A nanobody on a helical face of an aldolase, one substitution at a time

The surface covered here is a helical face of the target, where a small greasy patch sits among many basic side chains and a few acidic ones. The target is an aldolase from Aurantimonadaceae, possibly a single domain of it, and the binder is a nanobody. Every structure and every binding outcome described below comes from a structure prediction model; none is a laboratory measurement.

Target sequence: MSLRDRGDDFEARFAHDADLRFRVESRATKLLGLWAAGRLGRSGDPAETYAADLVRHDLGAAGSDDVVDKVTADLAGQASREEVVRQLGAARLEAERQIRAQ

Starting nanobody sequence: EVQLVESGGGLVQPGGSLRLSCAASGYTIRLGLTGWYRQAPGKGREFVAAIFGRGRTYYADSVKGRFTISRDNSKNTVYLQMNSLRAEDTAVYYCAARLAYDETRLYWGQGTQVTVSS

A model of the two together, with the target as the first chain:
């Protein structure tokens, strides 16, 4: 199975385990947020705050923005939308790895 | 402290309907996964339905088309509408939750009995 199918297969892999999917998505969003915070020069508590706010935005936002659009905008040209999509895919794989190793 | 309080269980005839409620406190249900599991006598707990995010829903195959999960964010409450009930649906139904920012913990309610019998 190739990395190019990672994002497209996400729903299929977890269709019968909503709990696992929720955990992977939540951790993946947190990991993406920490990556983005690092690009903004943040570490420690400021980085954790950014990541927590991103998770909150992903689940509770009233608008139509998705997490990729928010991170892309926050990075203000430091990364393309394509790079953010790629990082989200990597974050999902890493989140899954971490959760299954538990 | 996270608390989940189920209500709405009872005795119903086959083909009947019940609506379960799970009143949550200690977290905002939009910021977590909240759902239902059930446990029949002598069996393990099995997943029934869940709702999270912007309202994405998931169902076990055995209940698709008969059960509907929903939520009312203003009341911080999740509902399970159970239609076309069968004897096989007899179980204790538990509300369960995970929080997005602390997804490693699973919280449980005390359960509510649903009995489908003639």

Residues are numbered sequentially along each chain. In the starting pose, the binder's L33 (CDR1) and A100 (CDR3) pack on the target's F22, and L31 (CDR1) packs on the target's L59. R98 in CDR3 forms a salt bridge with the target's D19, while E103, also in CDR3, forms salt bridges with R23 and R27. From CDR2, Y58 packs on the target's A18 and R21. This design is the first parent.

1. What happens to predicted binding with T104D is that it goes up, so this mutant becomes the parent. Position 104 is late in CDR3, where the threonine makes only marginal contact with the target's R23 and R27. The aspartate forms salt bridges with both and a hydrogen bond to Q102. The pose shifts, and neighboring E103 loses its salt bridge with R23. The likely reason for the gain is charge: an acid suits this basic part of the target.

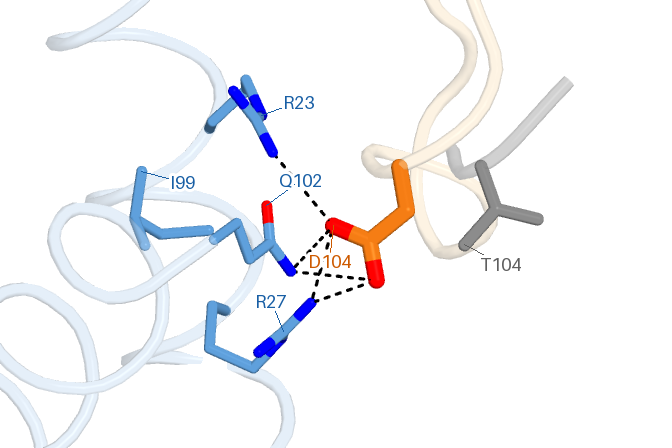
T104D, with the old side chain in gray, the new one in orange and the target's R23, R27, I99 and Q102 in blue. These views use one predicted model apiece and draw its polar contacts as dashes; only those that persist from model to model count as bonds in the text.

2. Predicted binding by the Y101P mutant trails that of the parent, which stays in place. In the parent, Y101 of CDR3 packs on the target's K30, A51, A52 and V55, hydrogen-bonds to E48, and makes a backbone hydrogen bond to S26. Proline packs only on F22 and S26, and the pose shifts. Proline is smaller and also stiffens the backbone, which may cost this loop its fit.

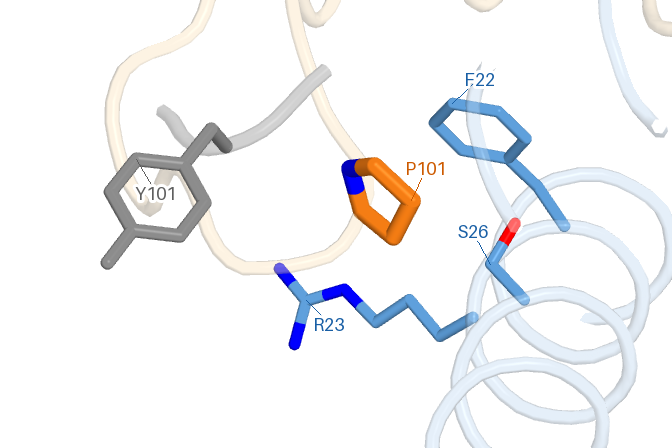
Y101P, with the old binder laid onto the new pose and the target's F22, R23 and S26 drawn.

3. Mutant L33P+L99P; the predicted target binding is greatly diminished, and the parent is kept. L33 in CDR1 packs on the target's D19 and F22, whereas L99 in CDR3 only grazes F22. With both prolines in place, the model settles on no reliable pose, so there are no new contacts to interpret. Proline's rigidity may disturb either loop, but the pair does not show which substitution matters more.

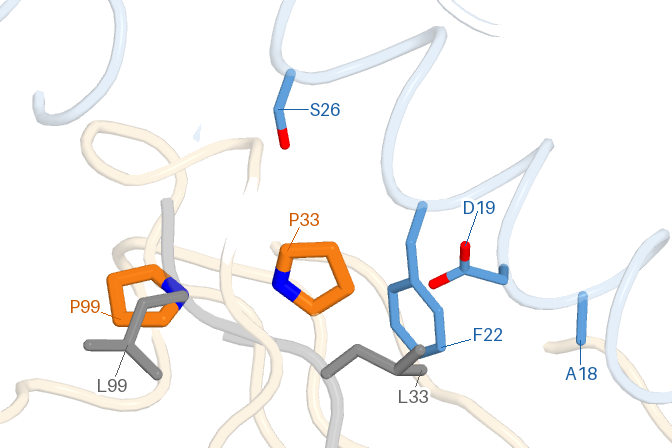
L33P and L99P, with the target's A18, D19, F22 and S26 drawn.

4. Predicted binding of this nanobody to the target, given G32W+R98I, drops sharply, and the parent is unchanged. G32 in CDR1 lies at the edge of F22. R98 packs on D19, F22 and R23 and forms a salt bridge with D19, despite having the like-charged R23 nearby. No dependable pose emerges for the mutant. Isoleucine cannot replace the charge that pairs with D19, which may explain part of the loss; the bulky tryptophan may also contribute.

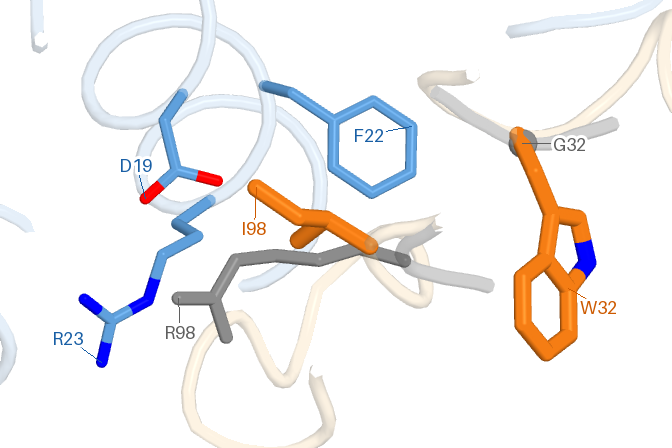
R98I and G32W, with the mutant laid onto the earlier design's pose and the target's D19, F22 and R23 drawn.

5. What happens to predicted binding with Y58L is that it goes down a long way, and the parent carries on. Y58 sits in CDR2 and packs on the target's A18. Leucine is also greasy, yet the model finds no trustworthy pose for it. The inference is that the aromatic ring matters here, and not just hydrophobic character.

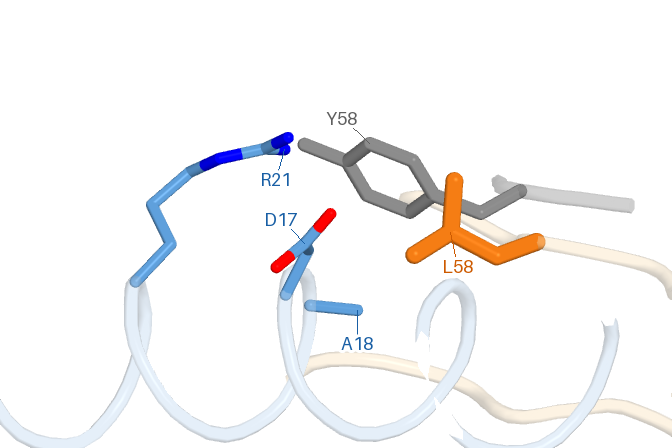
Y58L, with the target's D17, A18 and R21 drawn.

6. Predicted binding by the R56S+R98G mutant trails that of the parent by a wide margin, so nothing is carried forward. The binder's R56, in CDR2, lies close to the target's R21, a pairing of like charges. R98 holds the salt bridge with D19. The mutant's pose cannot be relied on. Glycine removes the whole side chain facing D19, a plausible cause, although R56S is not separated from it.

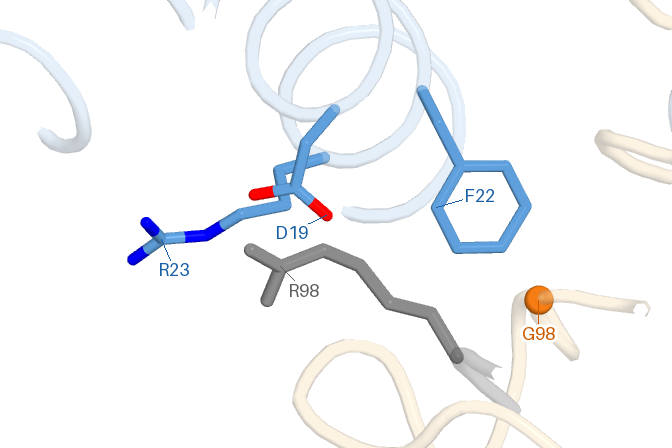
R98G, with the target's D19, F22 and R23 drawn.

7. Mutant Y101E; the predicted target binding is preserved, at about the parent's level, and the parent is retained. The glutamate has no lasting contact with the target, so all of the tyrosine's packing and hydrogen bonds disappear. The pose shifts, and the binder's R56 gains a salt bridge with the target's E25, which may offset the loss. Since losing the tyrosine's contacts is tolerated here, that loss alone is a poor explanation for the result with Y101P.

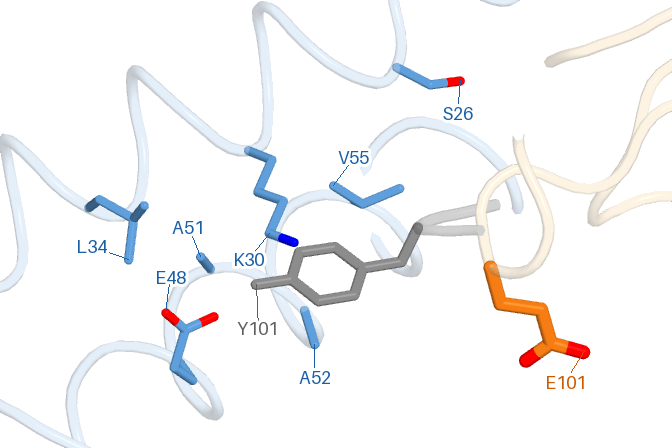
Y101E, with the target's S26, K30, L34, E48, A51, A52 and V55 drawn.

8. Predicted binding of this nanobody to the target, given Y58P+L99S, drops heavily, and the parent stays. P58 still packs on A18, and S99 still only skims F22. Elsewhere, Y101 gives up its packing on K30 and its hydrogen bonds to S26 and E48, while its backbone and that of A100 now hydrogen-bond to K30. These changes do not readily account for so large a drop, and the two substitutions are not separated.

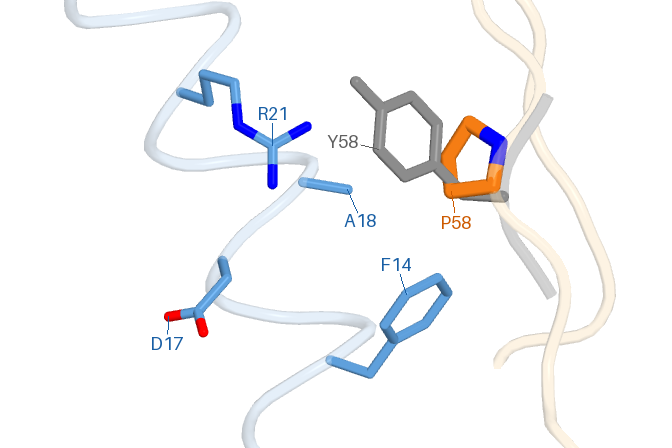
Y58P, with the target's F14, D17, A18 and R21 drawn.

9. What happens to predicted binding with G53S+Y58Q is that it goes down, and the parent is not replaced. Both positions are in CDR2. S53 packs on the target's L59, which the glycine hardly reaches, and Q58 packs on A18 while its side chain hydrogen-bonds to that residue's backbone. The local contacts therefore look no poorer. Glutamine lacks tyrosine's aromatic ring, which may be the cost, but G53S could also play a part.

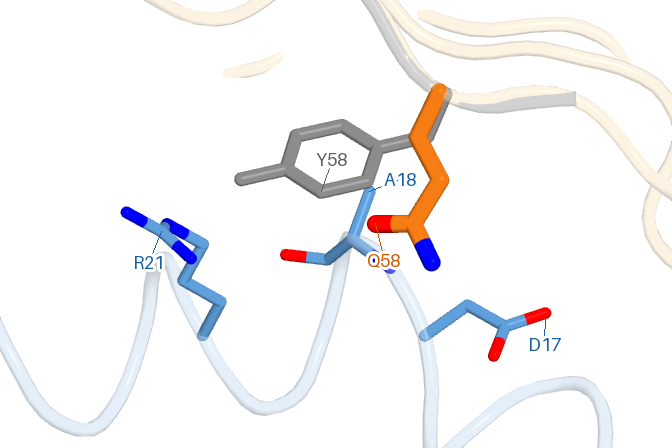
Y58Q, with the target's D17, A18 and R21 drawn.

10. Predicted binding by the R98S mutant falls far behind that of the parent, which remains. This is a single substitution, so the drop belongs to position 98 alone. The parent's arginine packs on D19, F22 and R23 and pairs with D19; with serine, the model gives no convincing pose. Serine is short and uncharged, so the likely loss is the positive charge opposite D19.

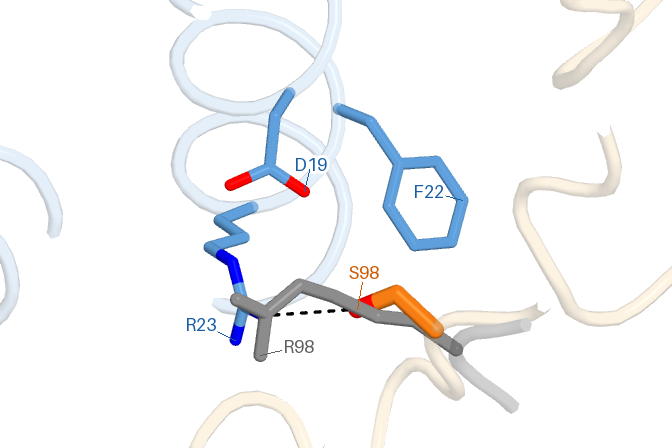
R98S, with the target's D19, F22 and R23 drawn.

11. Mutant Y58V; the predicted target binding is diminished, though less severely than with Y58L, and the parent is kept. V58 makes no stable contact with the target. R54, also in CDR2, gains a salt bridge with the target's D58 and hydrogen bonds to the backbones of D58 and A61, yet these do not make up the difference. Valine is small and has no ring, which again suggests that the aromatic side chain is what counts.

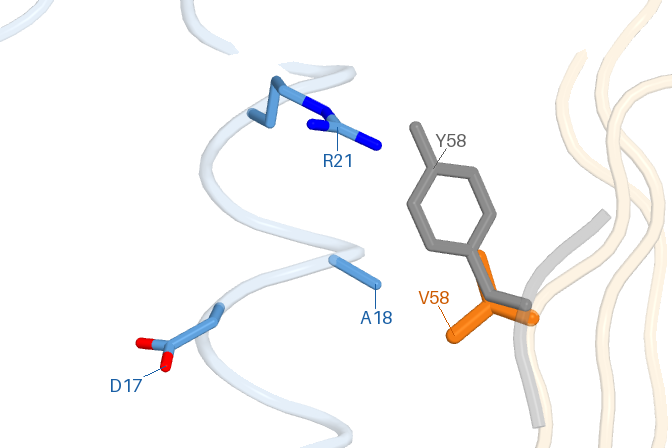
Y58V, with the target's D17, A18 and R21 drawn.

12. Predicted binding of this nanobody to the target, given R56Y+E103I, stays about level, so the parent stands. Y56 packs on the target's A62, where the arginine had only like-charged R21 close by. I103 keeps its packing on R23 and R27 but loses E103's salt bridges with R27 and K30. The pose shifts as well. The new packing by Y56 may offset the lost charge pairs, but only the sum of the two substitutions is seen.

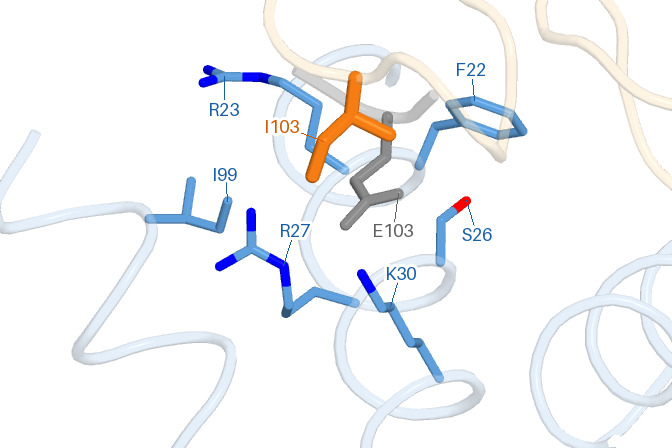
E103I, with the target's F22, R23, S26, R27, K30 and I99 drawn.

13. What happens to predicted binding with L31G+R98N is that it goes down steeply, and the parent holds. L31 in CDR1 packs on the target's R56 and L59, contacts that glycine has no side chain to make. Asparagine is polar but uncharged, so it cannot form R98's salt bridge with D19. No firm pose results. Either loss could contribute.

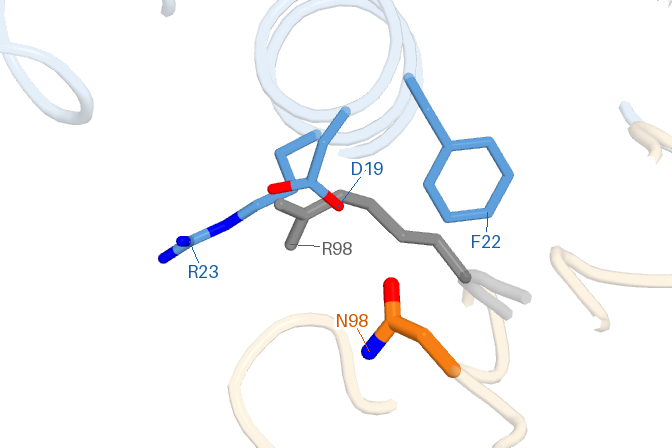
R98N, made together with L31G, with the target's D19, F22 and R23 drawn.

14. Predicted binding by the R56G+R98Y mutant trails that of the parent by a large gap, and the parent is unchanged. Tyrosine at 98 offers size and an aromatic ring next to F22, but no positive charge for D19. The model again produces no pose worth interpreting. The missing charge is the probable reason, with a contribution from R56G not excluded.

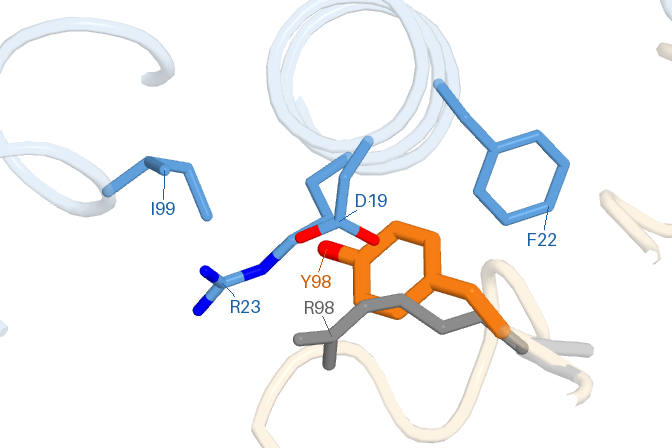
R98Y, with the mutant laid onto the earlier design's pose and the target's D19, F22, R23 and I99 drawn.

15. Mutant R98N; the predicted target binding is strongly diminished, and the parent is retained. Here asparagine is tested without any change at L31, so the substitution at 98 is enough for a large drop. As before, the pose is not reliable. Polarity alone seems unable to stand in for arginine's charge beside D19.

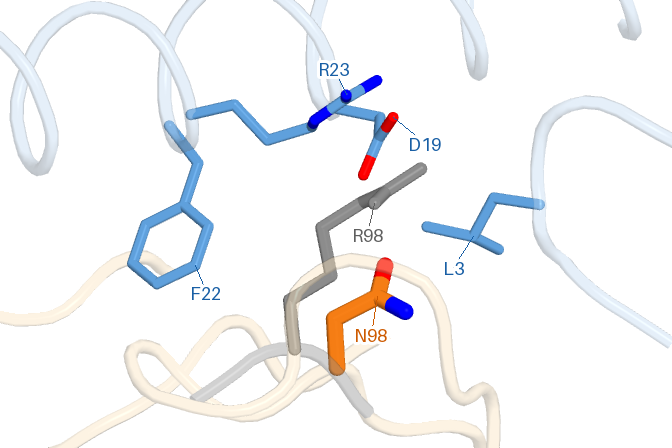
R98N as a single substitution, with the target's L3, D19, F22 and R23 drawn.

16. Predicted binding of this nanobody to the target, given F52R+Y101E, rises, and this mutant becomes the new parent. In CDR2, R52 still packs on the target's F22 as the phenylalanine did, and adds a salt bridge with E25, though it also sits near like-charged R21. E101 now forms a salt bridge with the target's R56 and a backbone hydrogen bond to K30. Y101E alone leaves the prediction level, so the gain probably depends on F52R, by itself or in combination.

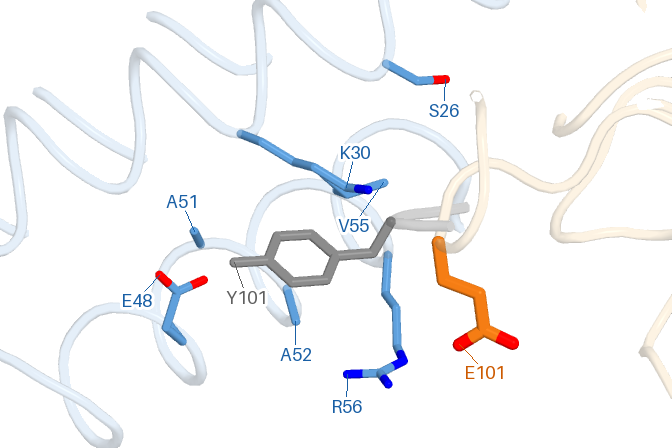
Y101E, made together with F52R, with the target's S26, K30, E48, A51, A52, V55 and R56 drawn.

17. What happens to predicted binding with L99D is that it goes up, and the mutant is carried forward as the parent. D99, like the leucine, barely meets F22, so its own contacts do not explain the gain. The pose shifts: R98 regains packing on D19 and R23, and R52 moves out of the range of R21. A charged side chain may simply suit a position with so little to pack against better than a greasy one does.

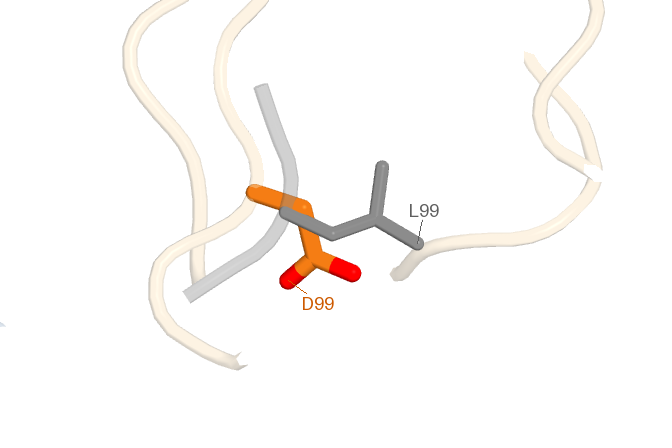
L99D, where no target residue is close enough to be drawn.

The overall best design is this last mutant, which carries T104D, F52R, Y101E and L99D. Its predicted binding is far better than that of the starting nanobody, and the model is moderately confident in its interface.

Final nanobody sequence: EVQLVESGGGLVQPGGSLRLSCAASGYTIRLGLTGWYRQAPGKGREFVAAIRGRGRTYYADSVKGRFTISRDNSKNTVYLQMNSLRAEDTAVYYCAARDAEDEDRLYWGQGTQVTVSS

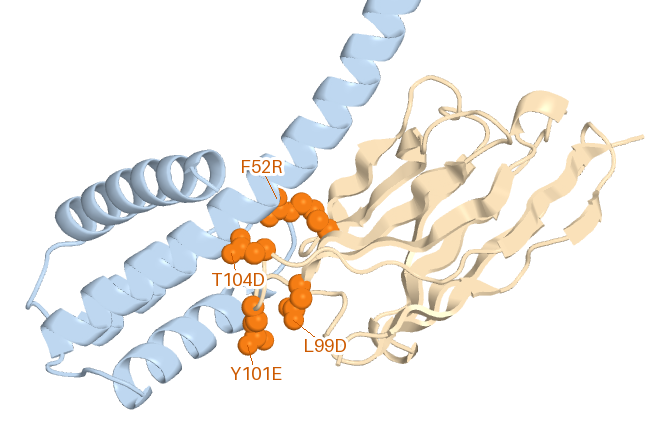
The whole final complex, with the target in pale blue, the binder in pale orange and the side chains that differ from the start as orange spheres.

What this target wants, as far as the predictions go, is a binder that matches its charges around a small greasy center. The clearest requirement is arginine at 98, facing D19: serine and asparagine each fail badly alone, and isoleucine, glycine and tyrosine fail in pairs. At 58, the predictions favor tyrosine over A18. Leucine and valine both lose ground alone, and proline and glutamine do so alongside other changes.

Toward the target's R23 and R27, an acid at 104 is favored. E103 adds charge pairs there, but isoleucine is tolerated when R56Y accompanies it, so that position looks less strict. Arginine at 52 can reach E25 while still packing on F22, though it is tested only together with Y101E. At 101, glutamate is acceptable and proline is not. At 99, aspartate is favored over leucine, for reasons the contacts leave open.

Leucines at 31 and 33 supply greasy packing near L59 and F22, but their replacements are tested only in pairs, so their separate worth is uncertain. The predictions advise against removing the positive charge at 98, giving up the aromatic ring at 58, or placing proline in the contacting loops.